# A nanobody against a Eubacteriales PRD domain

A glutamate at the end of a helix marks this site, with threonine, lysine and arginine from one nanobody loop gathered around it. It belongs to the target, a PRD domain-containing protein from Eubacteriales.

Target sequence: MNLNELLMERLNILEENHVICKEAASFSKIAVVHILAEIPDLEESKAVMFITHLAMAVQRILSGEDETALDSEVLKSVMDEPVFRQAQELRDELLQETEIQFPQSEKDFLAVHLCNLLT

Starting nanobody: EVQLVESGGGLVQAGGSLRLFCAASGFTGPVLIDAWLRQAPGKRREWVALITKKGRTHYAKSVKDRFTISRDNAKNTVSLQMNSLKPEDTAIYFCAKLLQGGGSAFFSWGQGTQVTVSS

Predicted complex (target, then binder):
Amino acid sequence: MNLNELLMERLNILEENHVICKEAASFSKIAVVHILAEIPDLEESKAVMFITHLAMAVQRILSGEDETALDSEVLKSVMDEPVFRQAQELRDELLQETEIQFPQSEKDFLAVHLCNLLT
Amino acid sequence: EVQLVESGGGLVQAGGSLRLFCAASGFTGPVLIDAWLRQAPGKRREWVALITKKGRTHYAKSVKDRFTISRDNAKNTVSLQMNSLKPEDTAIYFCAKLLQGGGSAFFSWGQGTQVTVSS
Repeated sequence: MNLNELLMERLNILEENHVICKEAASFSKIAVVHILAEIPDLEESKAVMFITHLAMAVQRILSGEDETALDSEVLKSVMDEPVFRQAQELRDELLQETEIQFPQSEKDFLAVHLCNLLT
Repeated sequence: EVQLVESGGGLVQAGGSLRLFCAASGFTGPVLIDAWLRQAPGKRREWVALITKKGRTHYAKSVKDRFTISRDNAKNTVSLQMNSLKPEDTAIYFCAKLLQGGGSAFFSWGQGTQVTVSS
């Protein structure tokens, strides 16, 4: 099973088990294609962790749930990473593909996870 | 049943150009992503280009500035213009779509078209 099929199946399982709704699954699948195109040598465990975190974040947003902002020291540490600008650019590209309004706390979480994906 | 059919492949000399086309039938819902992938002999299938529903494009670094993905909504086709072809571009090229059905979104693939670039 290639990585694209693995990630799509993971998202199907989350949707089938009602962990995420159809809209969260659909956006997360768009993100799968973007990260695989951007990072061709992407390590499987990082990819699974990222897509799971993304799907849960989108579900929280669509459900109207609040998320605690990242610790400011954690965010500052990530902002110093060499890949942070690349992570922000990829984040912003992904967000352009949805009408879902991400609060800043979720944008920050997404940037952190993308940094981990790119490292 | 969704059917994707690639065309436009063939033999071309290095430095030449080809244009691939992807025709789709059996689906009338939203297309979230149109993509081209390729598989060279003995290699993994790799992402070449994608275009999103909103028209944003992404290219593999190895083909950037040489290949252009385009969508023709009037003809319901997606194309890949390949310029300045190199022997390393020799591969089977596949079109693919992330489709939004009544249920979960799903990925569909064509059967591929051979592109051979001679030195």

That glutamate is the target's E97, and the site also spans its hydrophobic I30 and V33 and a polar edge around E15 and K22. Numbering runs sequentially along each chain, without an antibody scheme. All structures are computer predictions, and outcomes come from assessing their interfaces, not from experiment. Each variant is made from the incumbent, the best design so far, and compared with it.

## Polar contacts in CDR2 and CDR3

What does R to S at position 56 in CDR2 do?

The variant ranks far worse. The binder's R56 forms a salt bridge with the target's E97, and lies against and hydrogen-bonds to Q96. Serine is probably too short to do the same, though the variant has no reliable modelled placement to confirm this.

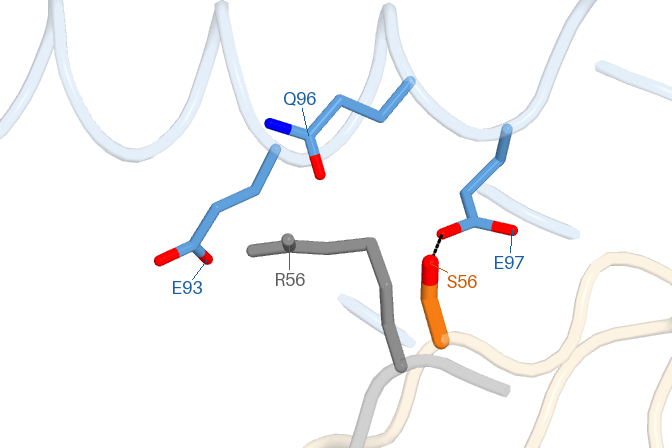
R to S at position 56, with the old side chain gray, the new one orange and target E93, Q96 and E97 blue. Each close-up shows one of several predicted models, with close polar atoms joined by dashes; a bond that most other predictions lack is treated as absent in the text.

How does S to D at position 104 in CDR3 fare?

It ranks far worse. The serine hydrogen-bonds to the target's E15. With aspartate the complex is uncertain, but repulsion between the acidic groups is a plausible cause.

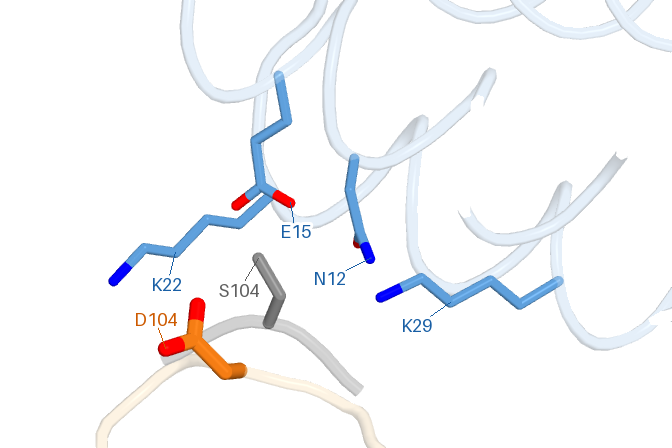
S to D at position 104, with target N12, E15, K22 and K29.

What about S to K at position 104?

Lysine also ranks far worse, and no dependable binding mode emerges. Its charge complements the target's E15, so the serine's hydrogen bond may depend on a short side chain.

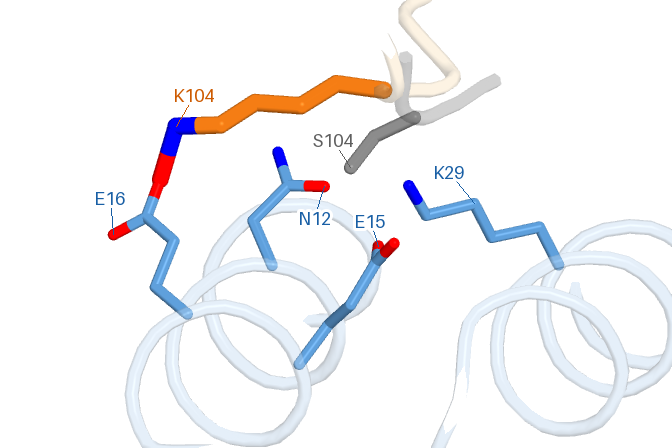
S to K at position 104, with target N12, E15, E16 and K29.

## The hydrophobic centre

What follows from F to I at position 107 in CDR3?

The ranking is far worse. The phenylalanine rests on the target's V33, while the isoleucine variant cannot be placed with confidence. A side chain that branches next to the backbone may fit poorly here.

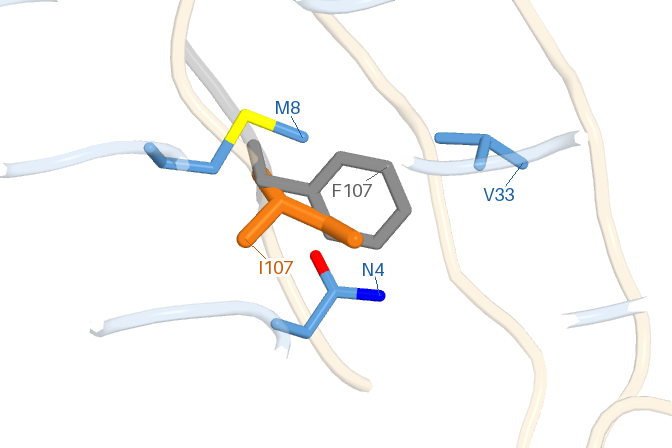
F to I at position 107, with target N4, M8 and V33.

How does I to L at position 33 in CDR1 combine with G to L at position 101 in CDR3?

The pair ranks far worse. The binder's I33 sits against the target's I30 and V33, and G101 only grazes the target's K22. Altered packing or a stiffer loop could be responsible, but the new geometry is unresolved and neither mutation is tested alone.

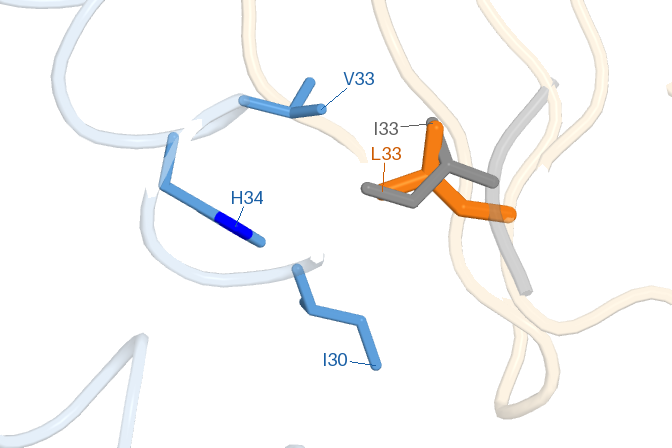
I to L at position 33, with target I30, V33 and H34.

Where does L to I at position 32 in CDR1 rank?

It ranks far worse than the incumbent. The leucine leans on the target's I30, and its isomer yields no trustworthy complex. With size and hydrophobicity so similar, shape is the likely difference.

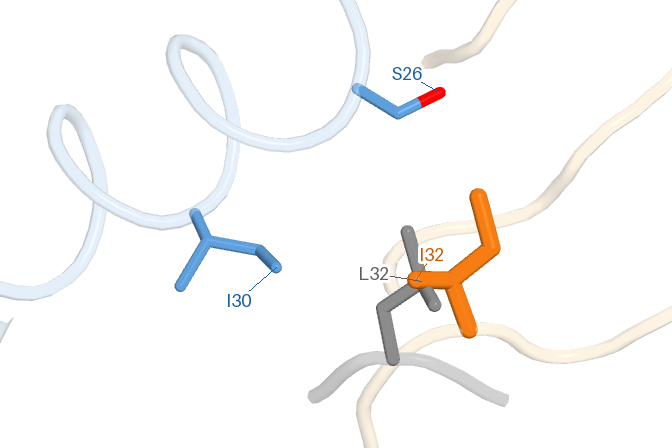
L to I at position 32, with target S26 and I30.

What happens when CDR3 takes L to K at position 98 and G to K at position 103?

Together they rank far worse. The leucine nestles among the target's M8, K29 and I30, while the glycine brushes K22. Burying a charge at 98 could be costly, but the variant's placement is uncertain and either mutation may be responsible.

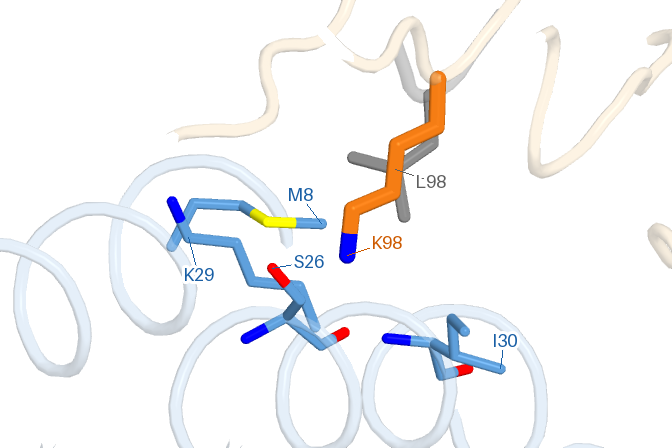
L to K at position 98, laid onto the earlier design's pose, with target M8, S26, K29 and I30.

## The acidic flanks

What is the effect of H to K at position 58 in CDR2?

This variant ranks far better and becomes the incumbent. Histidine simply lies against the target's E38, whereas lysine packs against A37 and forms salt bridges with E38 and E93. Its reach and dependable positive charge appear to suit this acidic patch. Elsewhere, the binder's F107 loses its packing on the target's V33.

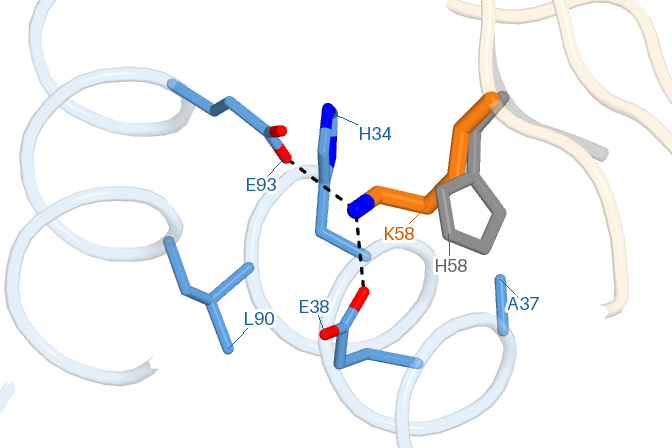
H to K at position 58, with target A37, E38 and E93.

On this background, how does S to K at position 104 do?

Again it ranks far worse. Serine's hydrogen bond to the target's E15 gives way to a salt bridge from lysine to neighbouring E16. A new charge pair evidently need not make up for what it replaces.

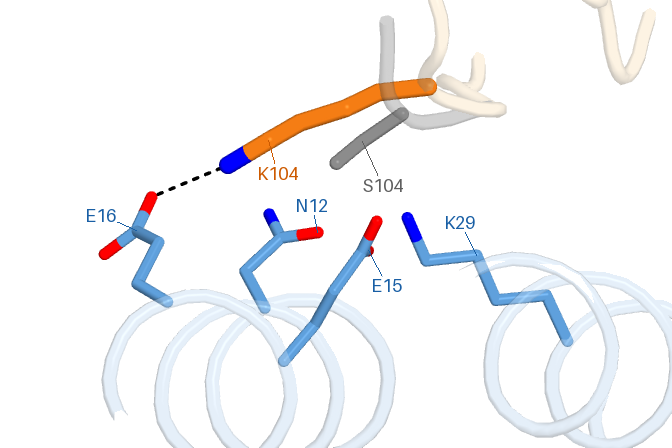
S to K at position 104, with target N12, E15, E16 and K29.

What comes of R to H at position 56?

Histidine ranks better and is carried forward. Arginine's salt bridge to the target's E97 and hydrogen bond to Q96 disappear, but the ring packs against both residues and hydrogen-bonds to E97. Set beside the serine result, this suggests that bulk with a well-placed polar group matters more here than charge.

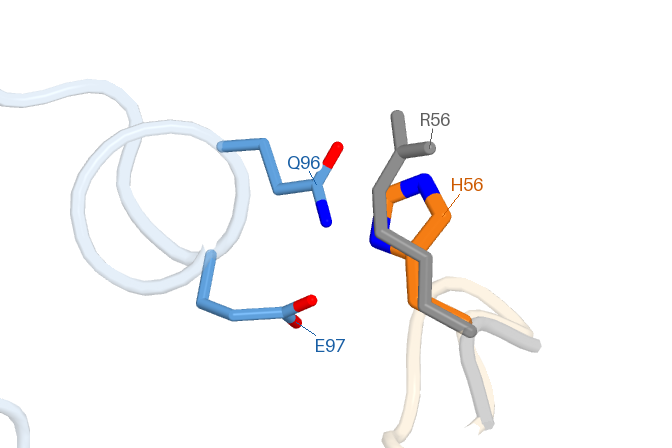
R to H at position 56, with target Q96 and E97.

## The centre and its polar borders

How does L to I at position 98 compare?

It ranks worse. Isoleucine keeps contact with the target's K29 but trades M8 and I30 for V33, and the binder's Q100 loses its hydrogen bond to the target's S26. In the framework, R44 gains a hydrogen bond to the target's L42 backbone, and W47 packs against and hydrogen-bonds to the target's N4. These scattered changes suggest that the whole nanobody shifts.

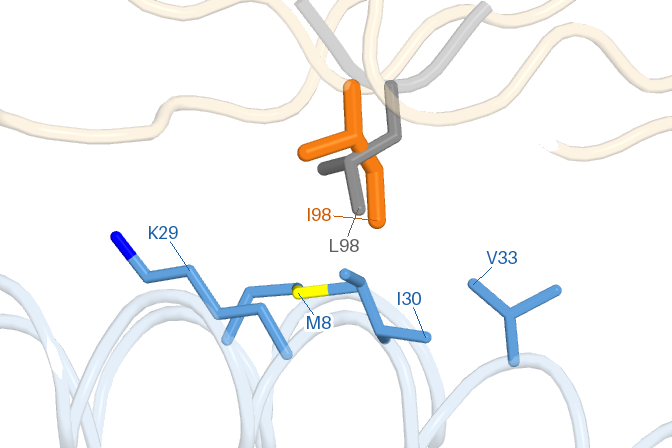
L to I at position 98, with target M8, K29, I30 and V33.

What do T to N at position 52 in CDR2 and G to V at position 103 do together?

The combination ranks far worse. Asparagine retains threonine's hydrogen bond and packing with the target's E97, and valine merely skims E15 and K22. However, the binder's K54 stops packing on E97, and its H56 loses both the hydrogen bond to that glutamate and its packing on the target's Q96. Disturbed neighbours may explain the drop, which cannot be assigned to either mutation.

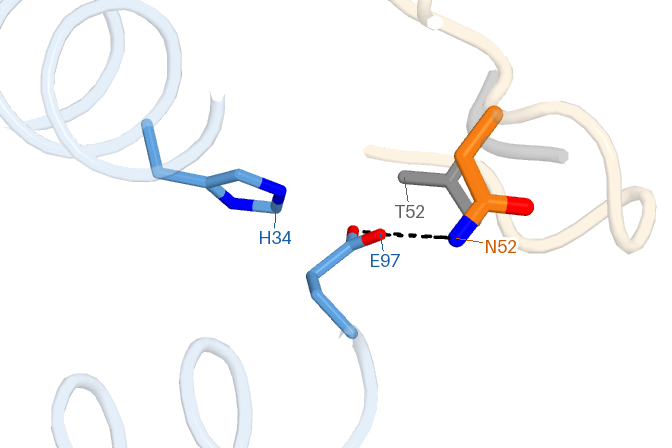
T to N at position 52, with target H34 and E97.

What does G to F at position 103 do alone?

The result is a far worse ranking. Glycine hardly meets the target's K22, and phenylalanine hardly meets N12. Yet the binder's Q100, G102 and S104 lose their hydrogen bonds to the target's S26, K22 and E15, respectively. Glycine probably permits the loop shape that lines them up.

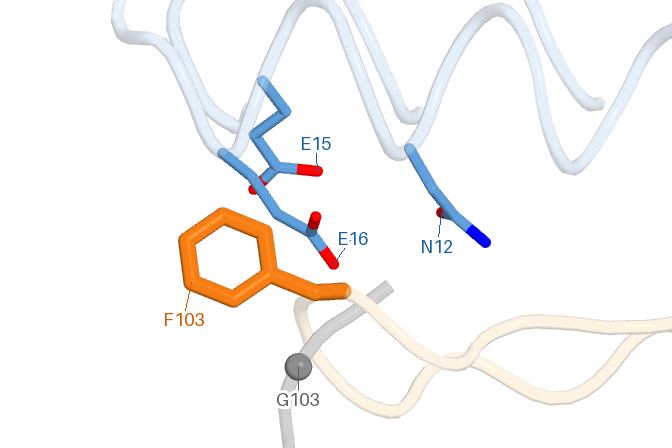
G to F at position 103, with the old binder laid onto the new pose, near target N12, E15 and E16.

How does L to F at position 98 turn out?

Phenylalanine ranks far worse. Leucine fits among the target's M8, K29 and I30, where a rigid ring may be too large. The predicted complex is too uncertain to show whether it is.

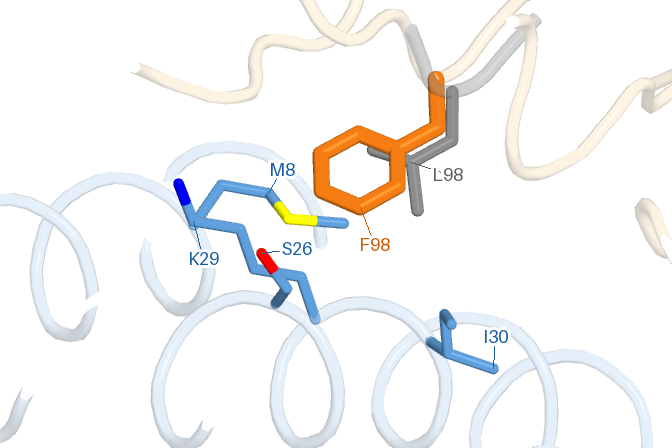
L to F at position 98, with target M8, S26, K29 and I30.

## CDR1 and the base and tip of CDR3

What happens with P to I at position 30 in CDR1 plus F to M at position 107?

The pair ranks better, and both mutations join the incumbent. Neither residue at binder position 30 holds a steady contact. At 107, phenylalanine by now only brushes the target's N4 and V33, whereas methionine packs against M8. Its flexible, unbranched chain may fit better, but removing the proline could also contribute.

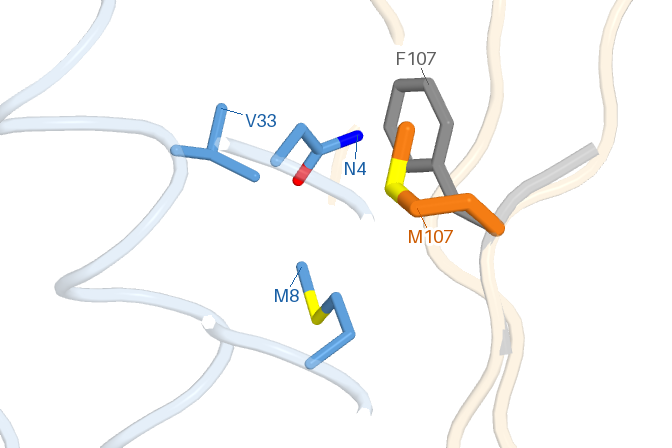
F to M at position 107, with target N4, M8 and V33.

What is the outcome of G to H at position 102?

It ranks about the same, so the incumbent stays. Both residues hydrogen-bond to the target's K22 through their backbone, which requires no particular side chain.

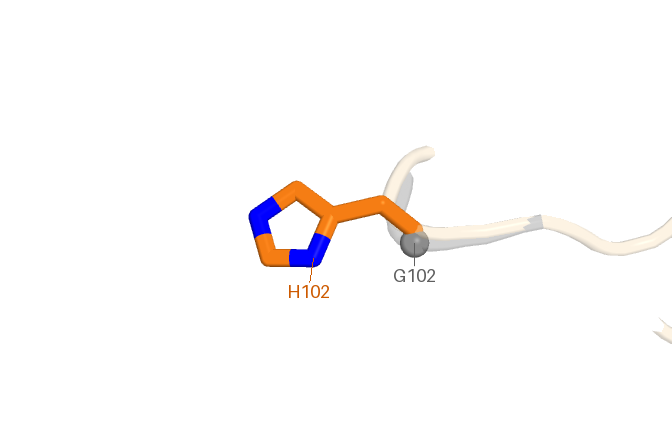
G to H at position 102, with no target residue near enough to draw.

And G to D at position 102?

The ranking is essentially unchanged, and glycine is kept. The backbone hydrogen bond to the target's K22 persists, and aspartate adds no salt bridge.

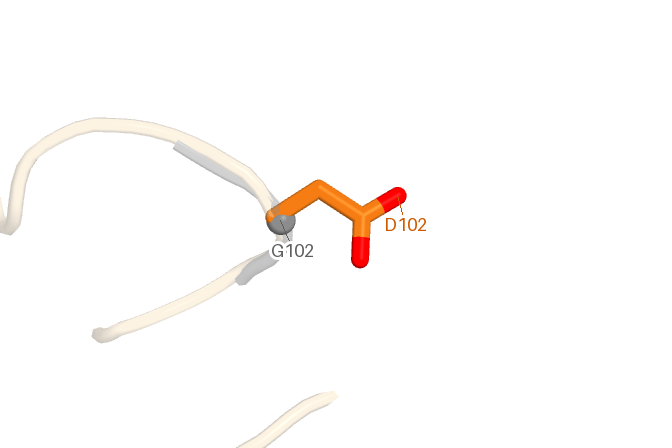
G to D at position 102, with no target residue within drawing range.

## The whole interface

The best design ranks far better than the start and has a confidently predicted interface. It carries P to I at position 30, R to H at position 56, H to K at position 58 and F to M at position 107.

Final nanobody: EVQLVESGGGLVQAGGSLRLFCAASGFTGIVLIDAWLRQAPGKRREWVALITKKGHTKYAKSVKDRFTISRDNAKNTVSLQMNSLKPEDTAIYFCAKLLQGGGSAFMSWGQGTQVTVSS

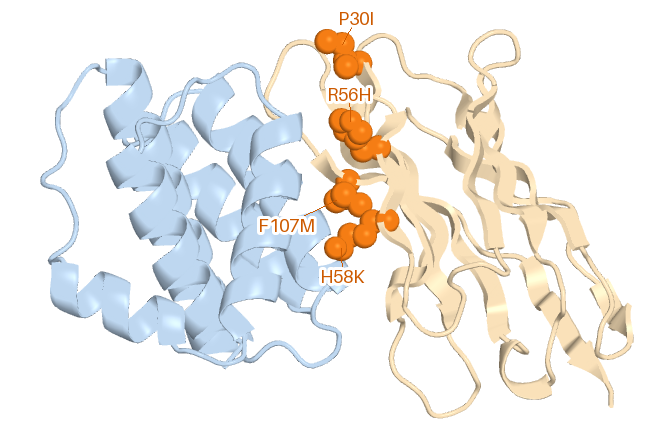
The final complex, with the target pale blue, the binder pale orange and side chains that differ from the start as orange spheres.

In CDR2, the predictions favor a long, positive side chain at 58, where lysine reaches the target's E38 and E93. Around the target's Q96, E97 and E99, they favor keeping T52 and K54, with histidine at 56 to pack and hydrogen-bond.

At the centre, they favor closely fitted hydrophobic side chains. The binder's L32, I33, W47 and L98 cover the target helix from K29 to A37, and its M107, tested only alongside isoleucine at 30, meets the target's M8. Along the polar edge, they favor hydrogen bonds from the binder's Q100, its small S104 and the backbone at 102 and 105, with glycine at 103. Position 102 tolerates both replacements tried.

The predictions argue against serine at 56, aspartate or lysine at 104, bulk at 103, an aromatic ring at 98, and isoleucine at 32, 98 or 107. On this surface, even a swap between isomers can weaken predicted binding.